Q: The target is a CopY family transcriptional repressor from Flavobacteriia: MERLTPAEEKVMLRLWKLEKSTVKEIVDLYPNPKPAYNTVSTIVRILERKKFIKHKPMGRGYIYLPKISRDQYRDYLADYILKDYFDGSRNEIVSFYNSTASLSEIL

The starting binder is a nanobody: EVKLVESGGGLVQPGGSLRLSCAASGSTSSIRAMGWYRQTPGKQRDLVADILSDGSTDYGDSVKGRFTISRDNTKNTVYLQMNSLKPEDTAVYYCYGLNVNARMYWGQGTQVTVSS

Predicted starting complex, target first:
């Protein structure tokens, strides 16, 4: 699985919430100031090429759906962090979350 | 910051060819995609072609088979070879760049006119 850029991740988080959508609907979920339509549409095309998104025809346009689930990507990120930042130790990652910082401050 | 410098536009007869180029300078290591959109008066910009950092390409439906995008990896430059040009290809062609943080950069635009 390929790691998302920050821009790609923001689009995927919105598509995972919507479950299926147009590009306009994704843009509408951004806080103000909203990104330009062409910026989001370009990122959607990139994500489709990376096999994170698929499209289906709907009228004269397209509707987009996730091909990779939020849980699948979450599992990938968790494994990446465990491996590279906690030396593969589940005990170290649990200890980190149980340390002096609250989970809400970390999350 | 990224700067995009375009060249190669002009006037051409139907069936003719043009080659556009777009050179990127500045903070180019974060560029995820480069390519072209085109715009006719009163319309939104439409995708013409782009190329990702991994070399994969995409094309607008109306230009598939006639246009070819390519990149010189050593120069941060993309090229658009436009063949079999039609009057409906007449537009301002804008180079774009997209970085990993969704910052979209635009060139100045170059006029392409296909007219008999």
């Amino acid at each position: 699985m390929e790691r998302l850029t920050p821009a790609e991740e923001k689009v995927m988080l919105r598509l995972w919430k919507l479950e299926k959508s147009t590009v306009k609907e994704i843009v509408d979920l951004y806080p103000n100031p909203k990104p330009a339509y062409n910026t989001v549409s370009t990122i959607v095309r990139i994500l489709e090429r990376k096999k994170f998104i698929k499209h289906k025809p709907m009228g004269r346009g397209y509707i987009y759906l996730p091909k990779i689930s939020r849980d699948q990507y979450r599992d990938y990120l968790a494994d990446y962090i465990l491996k590279d930042y906690f030396d593969g130790s589940r005990n170290e990652i649990v200890s980190f979350y149980n340390s002096t910082a609250s989970l809400s401050e970390i999350l | 910051e990224v700067k995009l410098v375009e060249s190669g536009g002009g006037l051409v007869q139907p069936g003719g060819s043009l080659r556009l180029s777009c050179a990127a300078s500045g903070s180019t290591s974060s560029i995820r995609a480069m390519g072209w959109y085109r715009q006719t008066p009163g319309k939104q910009r439409d995708l013409v072609a782009d190329i990702l950092s991994d070399g994969s390409t995409d094309y607008g439906d109306s230009v598939k088979g006639r246009f070819t995008i390519s990149r010189d990896n050593t120069k941060n430059t993309v090229y658009l070879q436009m063949n079999s040009l039609k009057p409906e290809d007449t537009a301002v062609y804008y180079c774009y760049g997209l970085n990993v943080n969704a910052r979209m950069y635009w060139g100045q635009g170059t006029q392409v006119t296909v007219s008999s």

Where do they meet?

A: The site is mostly helical, covering the target's Glu2 to Glu8 region and its stretch from Asn38 to Lys50. All three binder CDR loops and some framework residues face it. Structures and effects on binding alike are computed estimates, presumably reasonable but not measured. Numbering is sequential along each chain, with no antibody scheme, and each trial alters the template, meaning the best design so far.

Q: What does Ala33Phe do in the binder's CDR1?

A: Ala33 only grazes the target's Ile46. The change is predicted to be harmful. No reliable binding pose emerges, perhaps because a phenyl ring needs more room than this spot offers.

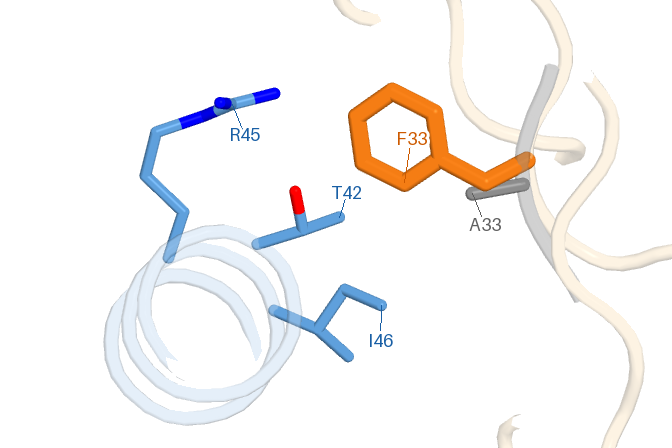
Ala33Phe, with the old side chain gray, the new one orange, and target Thr42, Arg45 and Ile46 blue. Only one of the repeated predictions is pictured each time, with dashes for its possible hydrogen bonds; some don't hold up in repeat predictions, and the text doesn't count them.

Q: And Asp50Tyr, in CDR2?

A: Asp50 forms a salt bridge with target Arg45. With tyrosine, the modelled interface deteriorates. The binder's placement becomes uncertain, plausibly through lost charge pairing, added bulk or both.

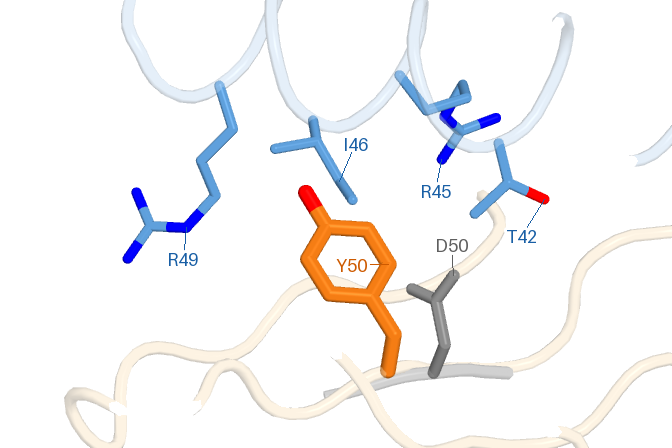
Asp50Tyr beside target Thr42, Arg45, Ile46 and Arg49.

Q: What about Asp58Gln, also in CDR2?

A: Asp58 pairs with the same target Arg45, and replacing it is predicted to be harmful. There is no dependable pose to inspect, but a neutral amide is probably a poorer partner for arginine than a carboxylate.

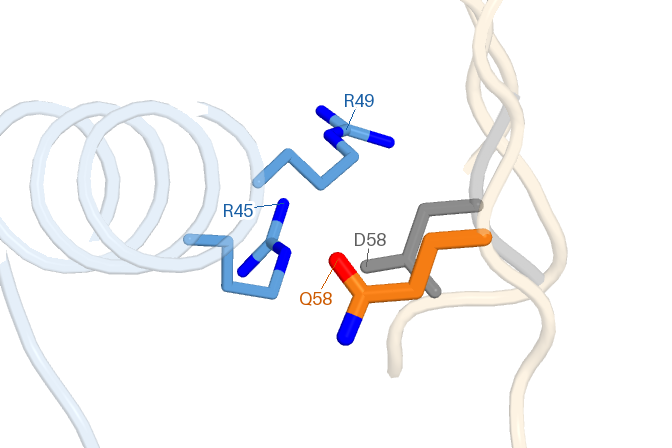
Asp58Gln near target Arg45 and Arg49.

Q: How does Asn101Tyr fare in CDR3?

A: Asn101 lightly brushes target Pro6 and Ala7. Here the modelled interface improves greatly, and the change enters the template. Tyr101 rests against Pro6. Aromatic faces sit well on proline rings, which likely turns a marginal contact into a useful one.

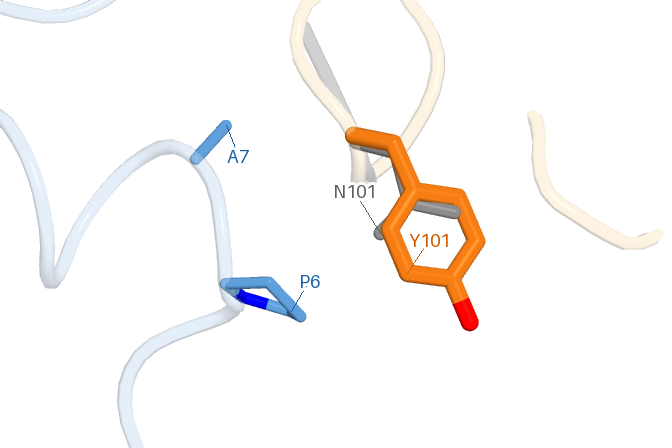
Asn101Tyr with target Pro6 and Ala7.

Q: What happens with Met104Tyr in that loop?

A: Met104 lies against target Thr39. Tyrosine is predicted to be very harmful. The complex has no trustworthy arrangement, suggesting that flexible methionine fits where a broad, rigid ring cannot.

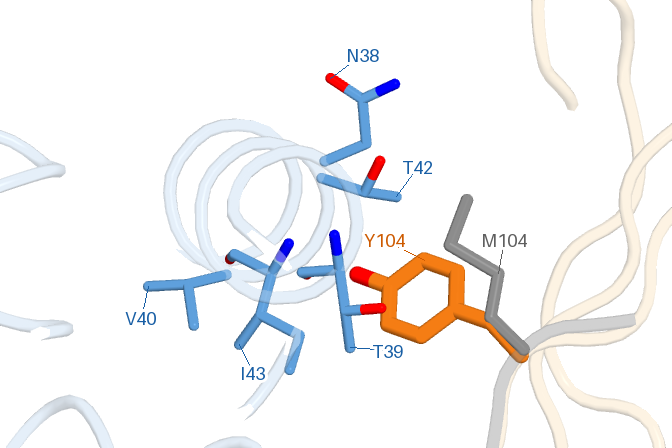
Met104Tyr overlaid on the template's pose, with target Asn38, Thr39, Thr42 and Ile43.

Q: And Val100Thr?

A: Val100, in CDR3, leans on target Thr5, and its backbone hydrogen bonds to that of target Ala7. The modelled interface deteriorates. Both contacts persist, so they do not explain the result; possibly this spot prefers a nonpolar group to a hydroxyl.

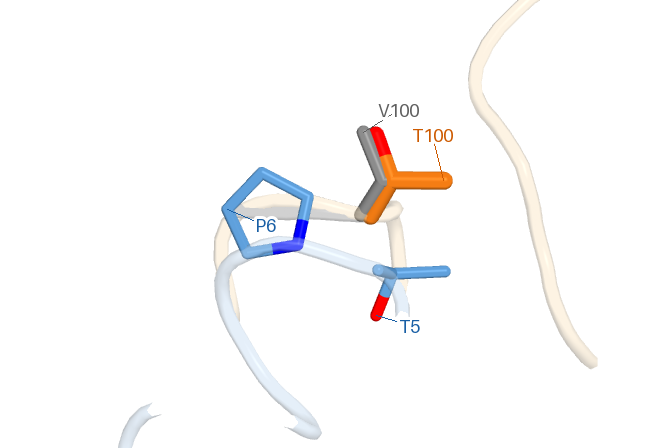
Val100Thr beside target Thr5 and Pro6.

Q: What comes of Tyr96Phe, at the base of CDR3?

A: Tyr96 sits against target Thr42. Removing its hydroxyl is predicted to be harmless but no advance, so the template keeps tyrosine. Phe96 still meets Thr42, and binder Leu98 gains packing with target Thr42 and Ile43, while binder Tyr37 and Asp50 lose their hydrogen bond and salt bridge to target Arg45. These shifts may cancel out.

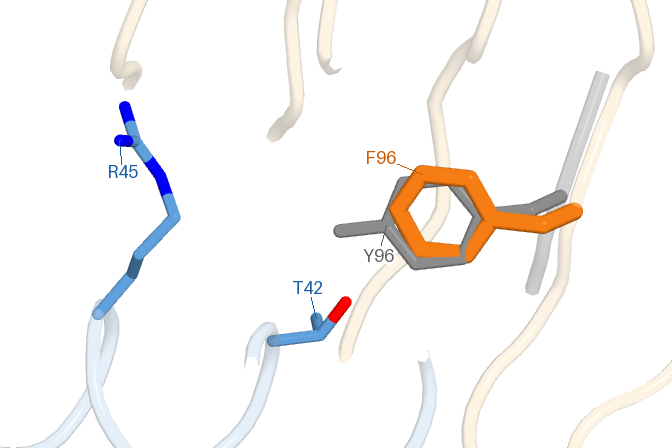
Tyr96Phe with target Thr42 and Arg45.

Q: What does the Asp50Asn trial show?

A: In the current template, Asp50 makes salt bridges with target Arg45 and Arg49. The change is predicted to be harmful. Asn50 and the backbone of binder Thr57 hydrogen bond to Arg49, but those salt bridges disappear, as does the bond from binder Tyr37 to Arg45. Since asparagine is close to aspartate in size, this and Asp50Tyr together point to the negative charge.

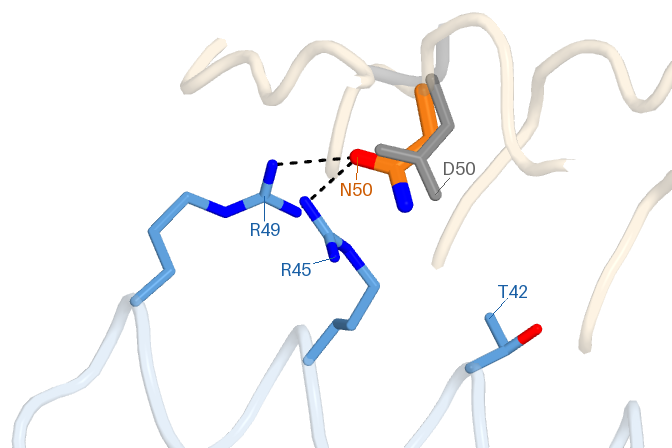
Asp50Asn near target Thr42, Arg45 and Arg49.

Q: How about Val100Phe?

A: Valine offers packing against target Thr5 and the backbone bond to target Ala7. The modelled interface holds level, and valine stays. Phenylalanine preserves both contacts, while binder Leu98 gains one with target Ile43. Given the threonine result, polarity seems to matter more here than size.

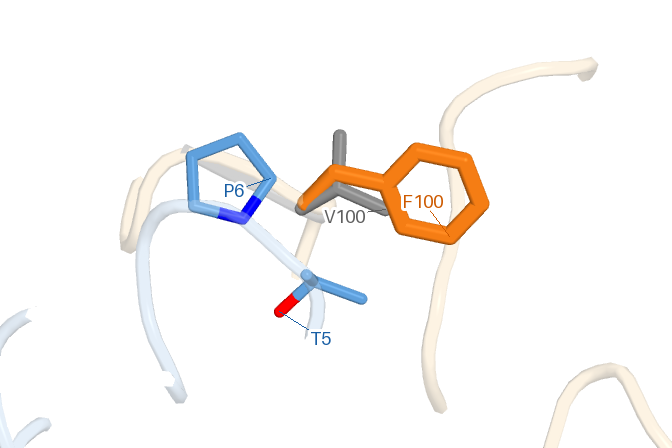
Val100Phe with target Thr5 and Pro6.

Q: And next door, Asn99Tyr?

A: Asn99 hardly reaches target Ala7. The modelled interface deteriorates sharply, leaving no convincing pose. So faint a contact explains little; asparagine may support the shape of CDR3, or tyrosine may crowd the loop.

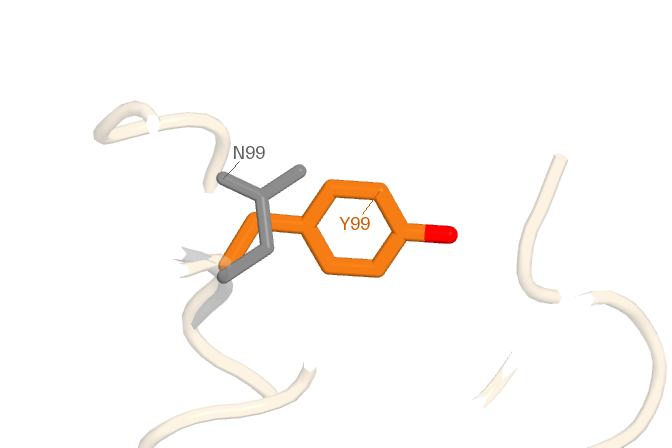
Asn99Tyr, with no target residue near enough to draw.

Q: What is the effect of Thr57Gln in CDR2?

A: Thr57 just skims target Arg49. Glutamine is predicted to be harmless, without displacing the template. Its contact is equally faint, which probably leaves little to gain or lose.

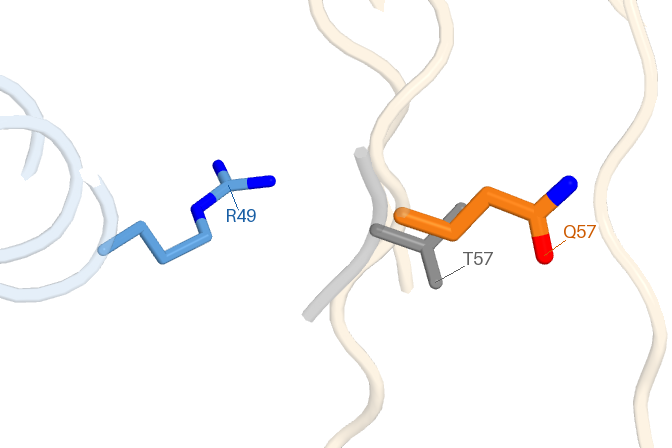
Thr57Gln beside target Arg49.

Q: What about Ala102Gly in CDR3?

A: Ala102 has only glancing contact with target Ala7, Thr39 and Ile43. The change is predicted to be helpful and joins Tyr101 in the template. Gly102 brushes the same residues, so the contacts give no explanation. Losing the methyl group might relieve crowding or allow a more comfortable backbone turn.

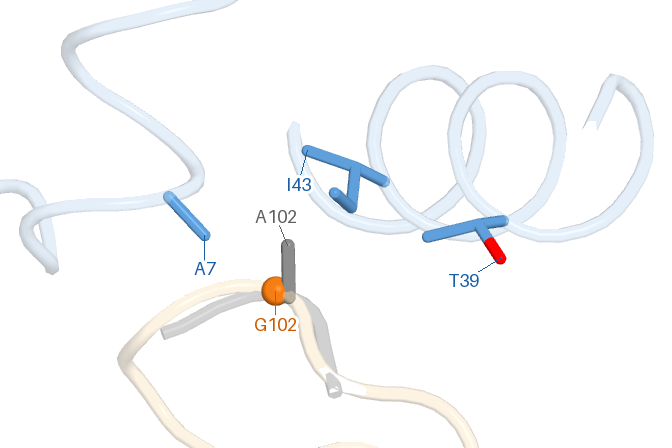
Ala102Gly among target Ala7, Thr39 and Ile43.

Q: How does Thr57Val compare with that template?

A: Thr57 remains at the fringe of target Arg49. The modelled interface is essentially unchanged, and threonine stays. Valine is just as peripheral, suggesting that the hydroxyl contributes little.

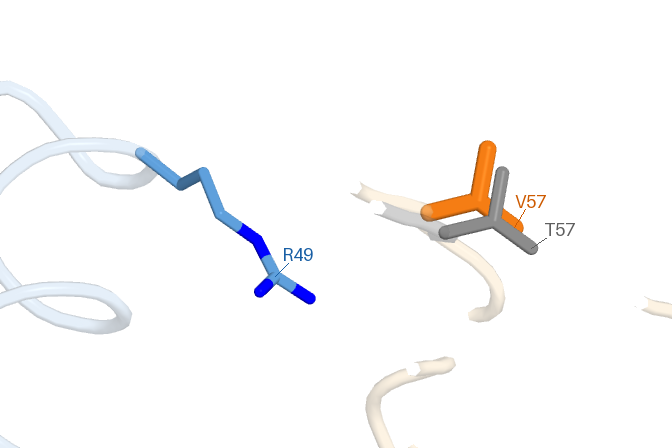
Thr57Val near target Arg49.

Q: And Gly102Phe?

A: Gly102 lies just within reach of target Ala7, Thr39 and Ile43. Phenylalanine is predicted to be severely harmful, and the binder cannot be placed reliably. With glycine ahead of alanine and far ahead of phenylalanine, space here is probably tight.

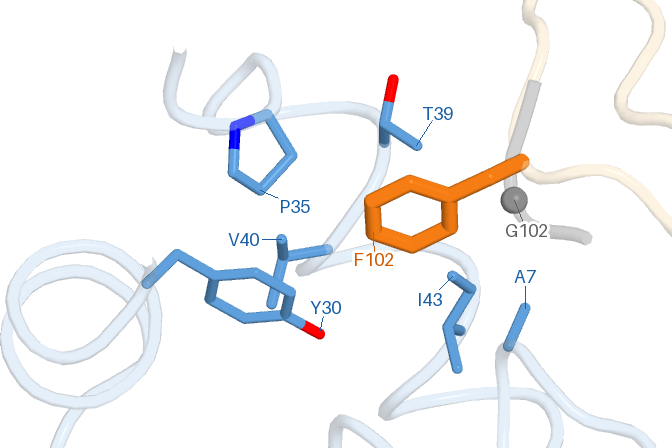
Gly102Phe with target Ala7, Tyr30, Pro35, Thr39, Val40 and Ile43.

Q: What does Ser56Glu do in CDR2?

A: Ser56 hydrogen bonds through its backbone to target Arg49. The change is predicted to be harmless, with no gain to carry forward. Glu56 loses that bond and merely grazes the arginine. No salt bridge forms, which may be why the added charge brings nothing.

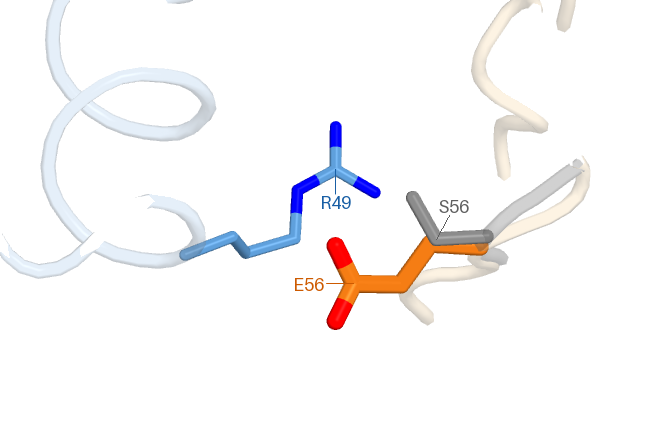
Ser56Glu beside target Arg49.

Q: What happens with Arg32Tyr in CDR1?

A: Arg32 has a salt bridge with target Glu8 but also lies near the target's positively charged Lys50. The modelled interface improves, and the template takes on Tyr32. It packs against target Thr5, Glu8 and Ile46 and hydrogen bonds to Glu8. Broader packing and relief from repulsion likely outweigh the lost salt bridge.

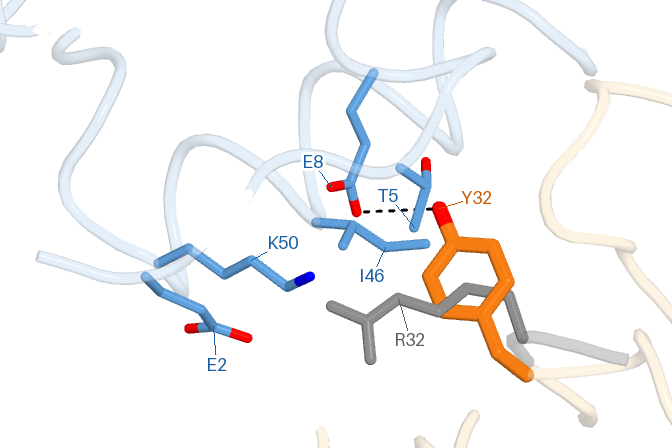
Arg32Tyr amid target Glu2, Thr5, Glu8, Ile46 and Lys50.

Q: And Thr57Ile?

A: Thr57 still has only slight contact with target Arg49. The modelled interface neither improves nor deteriorates, so the template stands. Isoleucine skims the arginine as glutamine and valine do, consistent with a tolerant edge position.

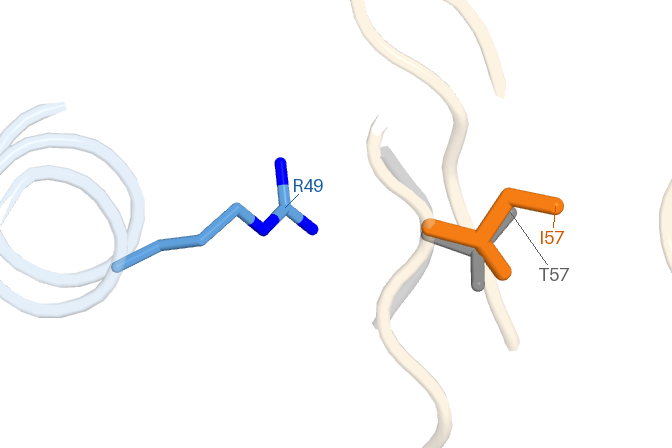
Thr57Ile with target Arg49.

Q: How does Ser56Asn turn out?

A: In this template, Ser56 scarcely meets target Arg49. Asparagine is predicted to be harmless but no better, and serine remains. Asn56 hydrogen bonds to Arg49 through both backbone and side chain. Such bonds may do little more than replace those made with water.

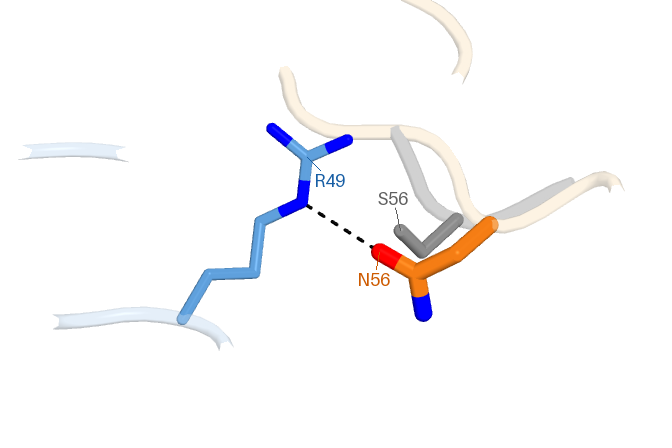
Ser56Asn near target Arg49.

Q: What about Leu52Asp in CDR2?

A: Leu52 nestles against target Ile46 and Arg49. With aspartate, the modelled interface deteriorates badly, and no credible pose remains. Leucine presumably covers the isoleucine and the hydrocarbon part of the arginine, a job that a short, charged side chain does poorly.

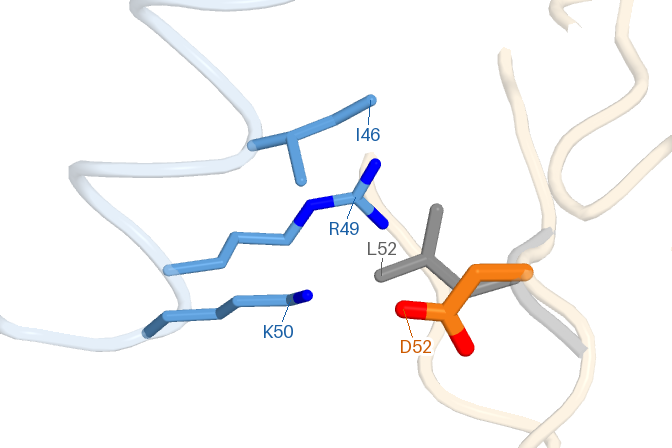
Leu52Asp overlaid on the template's pose, with target Ile46, Arg49 and Lys50.

Q: Which design comes out best overall?

A: The one carrying Arg32Tyr + Asn101Tyr + Ala102Gly. Its interface is modelled with confidence and is predicted to be far better than the starting one.

Its sequence is: EVKLVESGGGLVQPGGSLRLSCAASGSTSSIYAMGWYRQTPGKQRDLVADILSDGSTDYGDSVKGRFTISRDNTKNTVYLQMNSLKPEDTAVYYCYGLNVYGRMYWGQGTQVTVSS

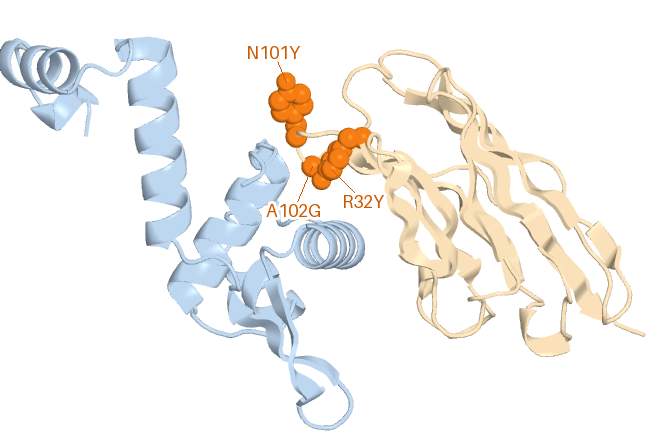
The whole final complex, with the target pale blue, the binder pale orange and the changes at positions 32, 101 and 102 as orange spheres.

Q: What does this target want from a binder?

A: The predictions favor negative charge at binder positions 50 and 58, where aspartates meet the target's Arg45 and Arg49 patch, alongside nonpolar Leu52 over target Ile46 and Arg49. They favor tyrosine at 101, against target Pro6, and at 32, where it combines packing with a hydrogen bond to target Glu8. In CDR3 they prefer tiny glycine at 102, flexible methionine at 104, the original asparagine at 99, and a nonpolar residue at 100, whose backbone bonds to target Ala7.

Around target Thr42, either tyrosine or phenylalanine serves at binder position 96. Framework Tyr37 hydrogen bonds to that threonine and framework Leu47 rests on target Arg45, though no trial varies them. Binder positions 56 and 57 accept the changes tried without benefit.

The predictions argue against large rings at binder positions 33, 99, 102 and 104, against neutralizing Asp50 or Asp58, and against putting aspartate at 52 or threonine at 100. They favor adding an aromatic ring where there appears to be both room and a surface to cover, while keeping the acidic partners of the target's arginines in place.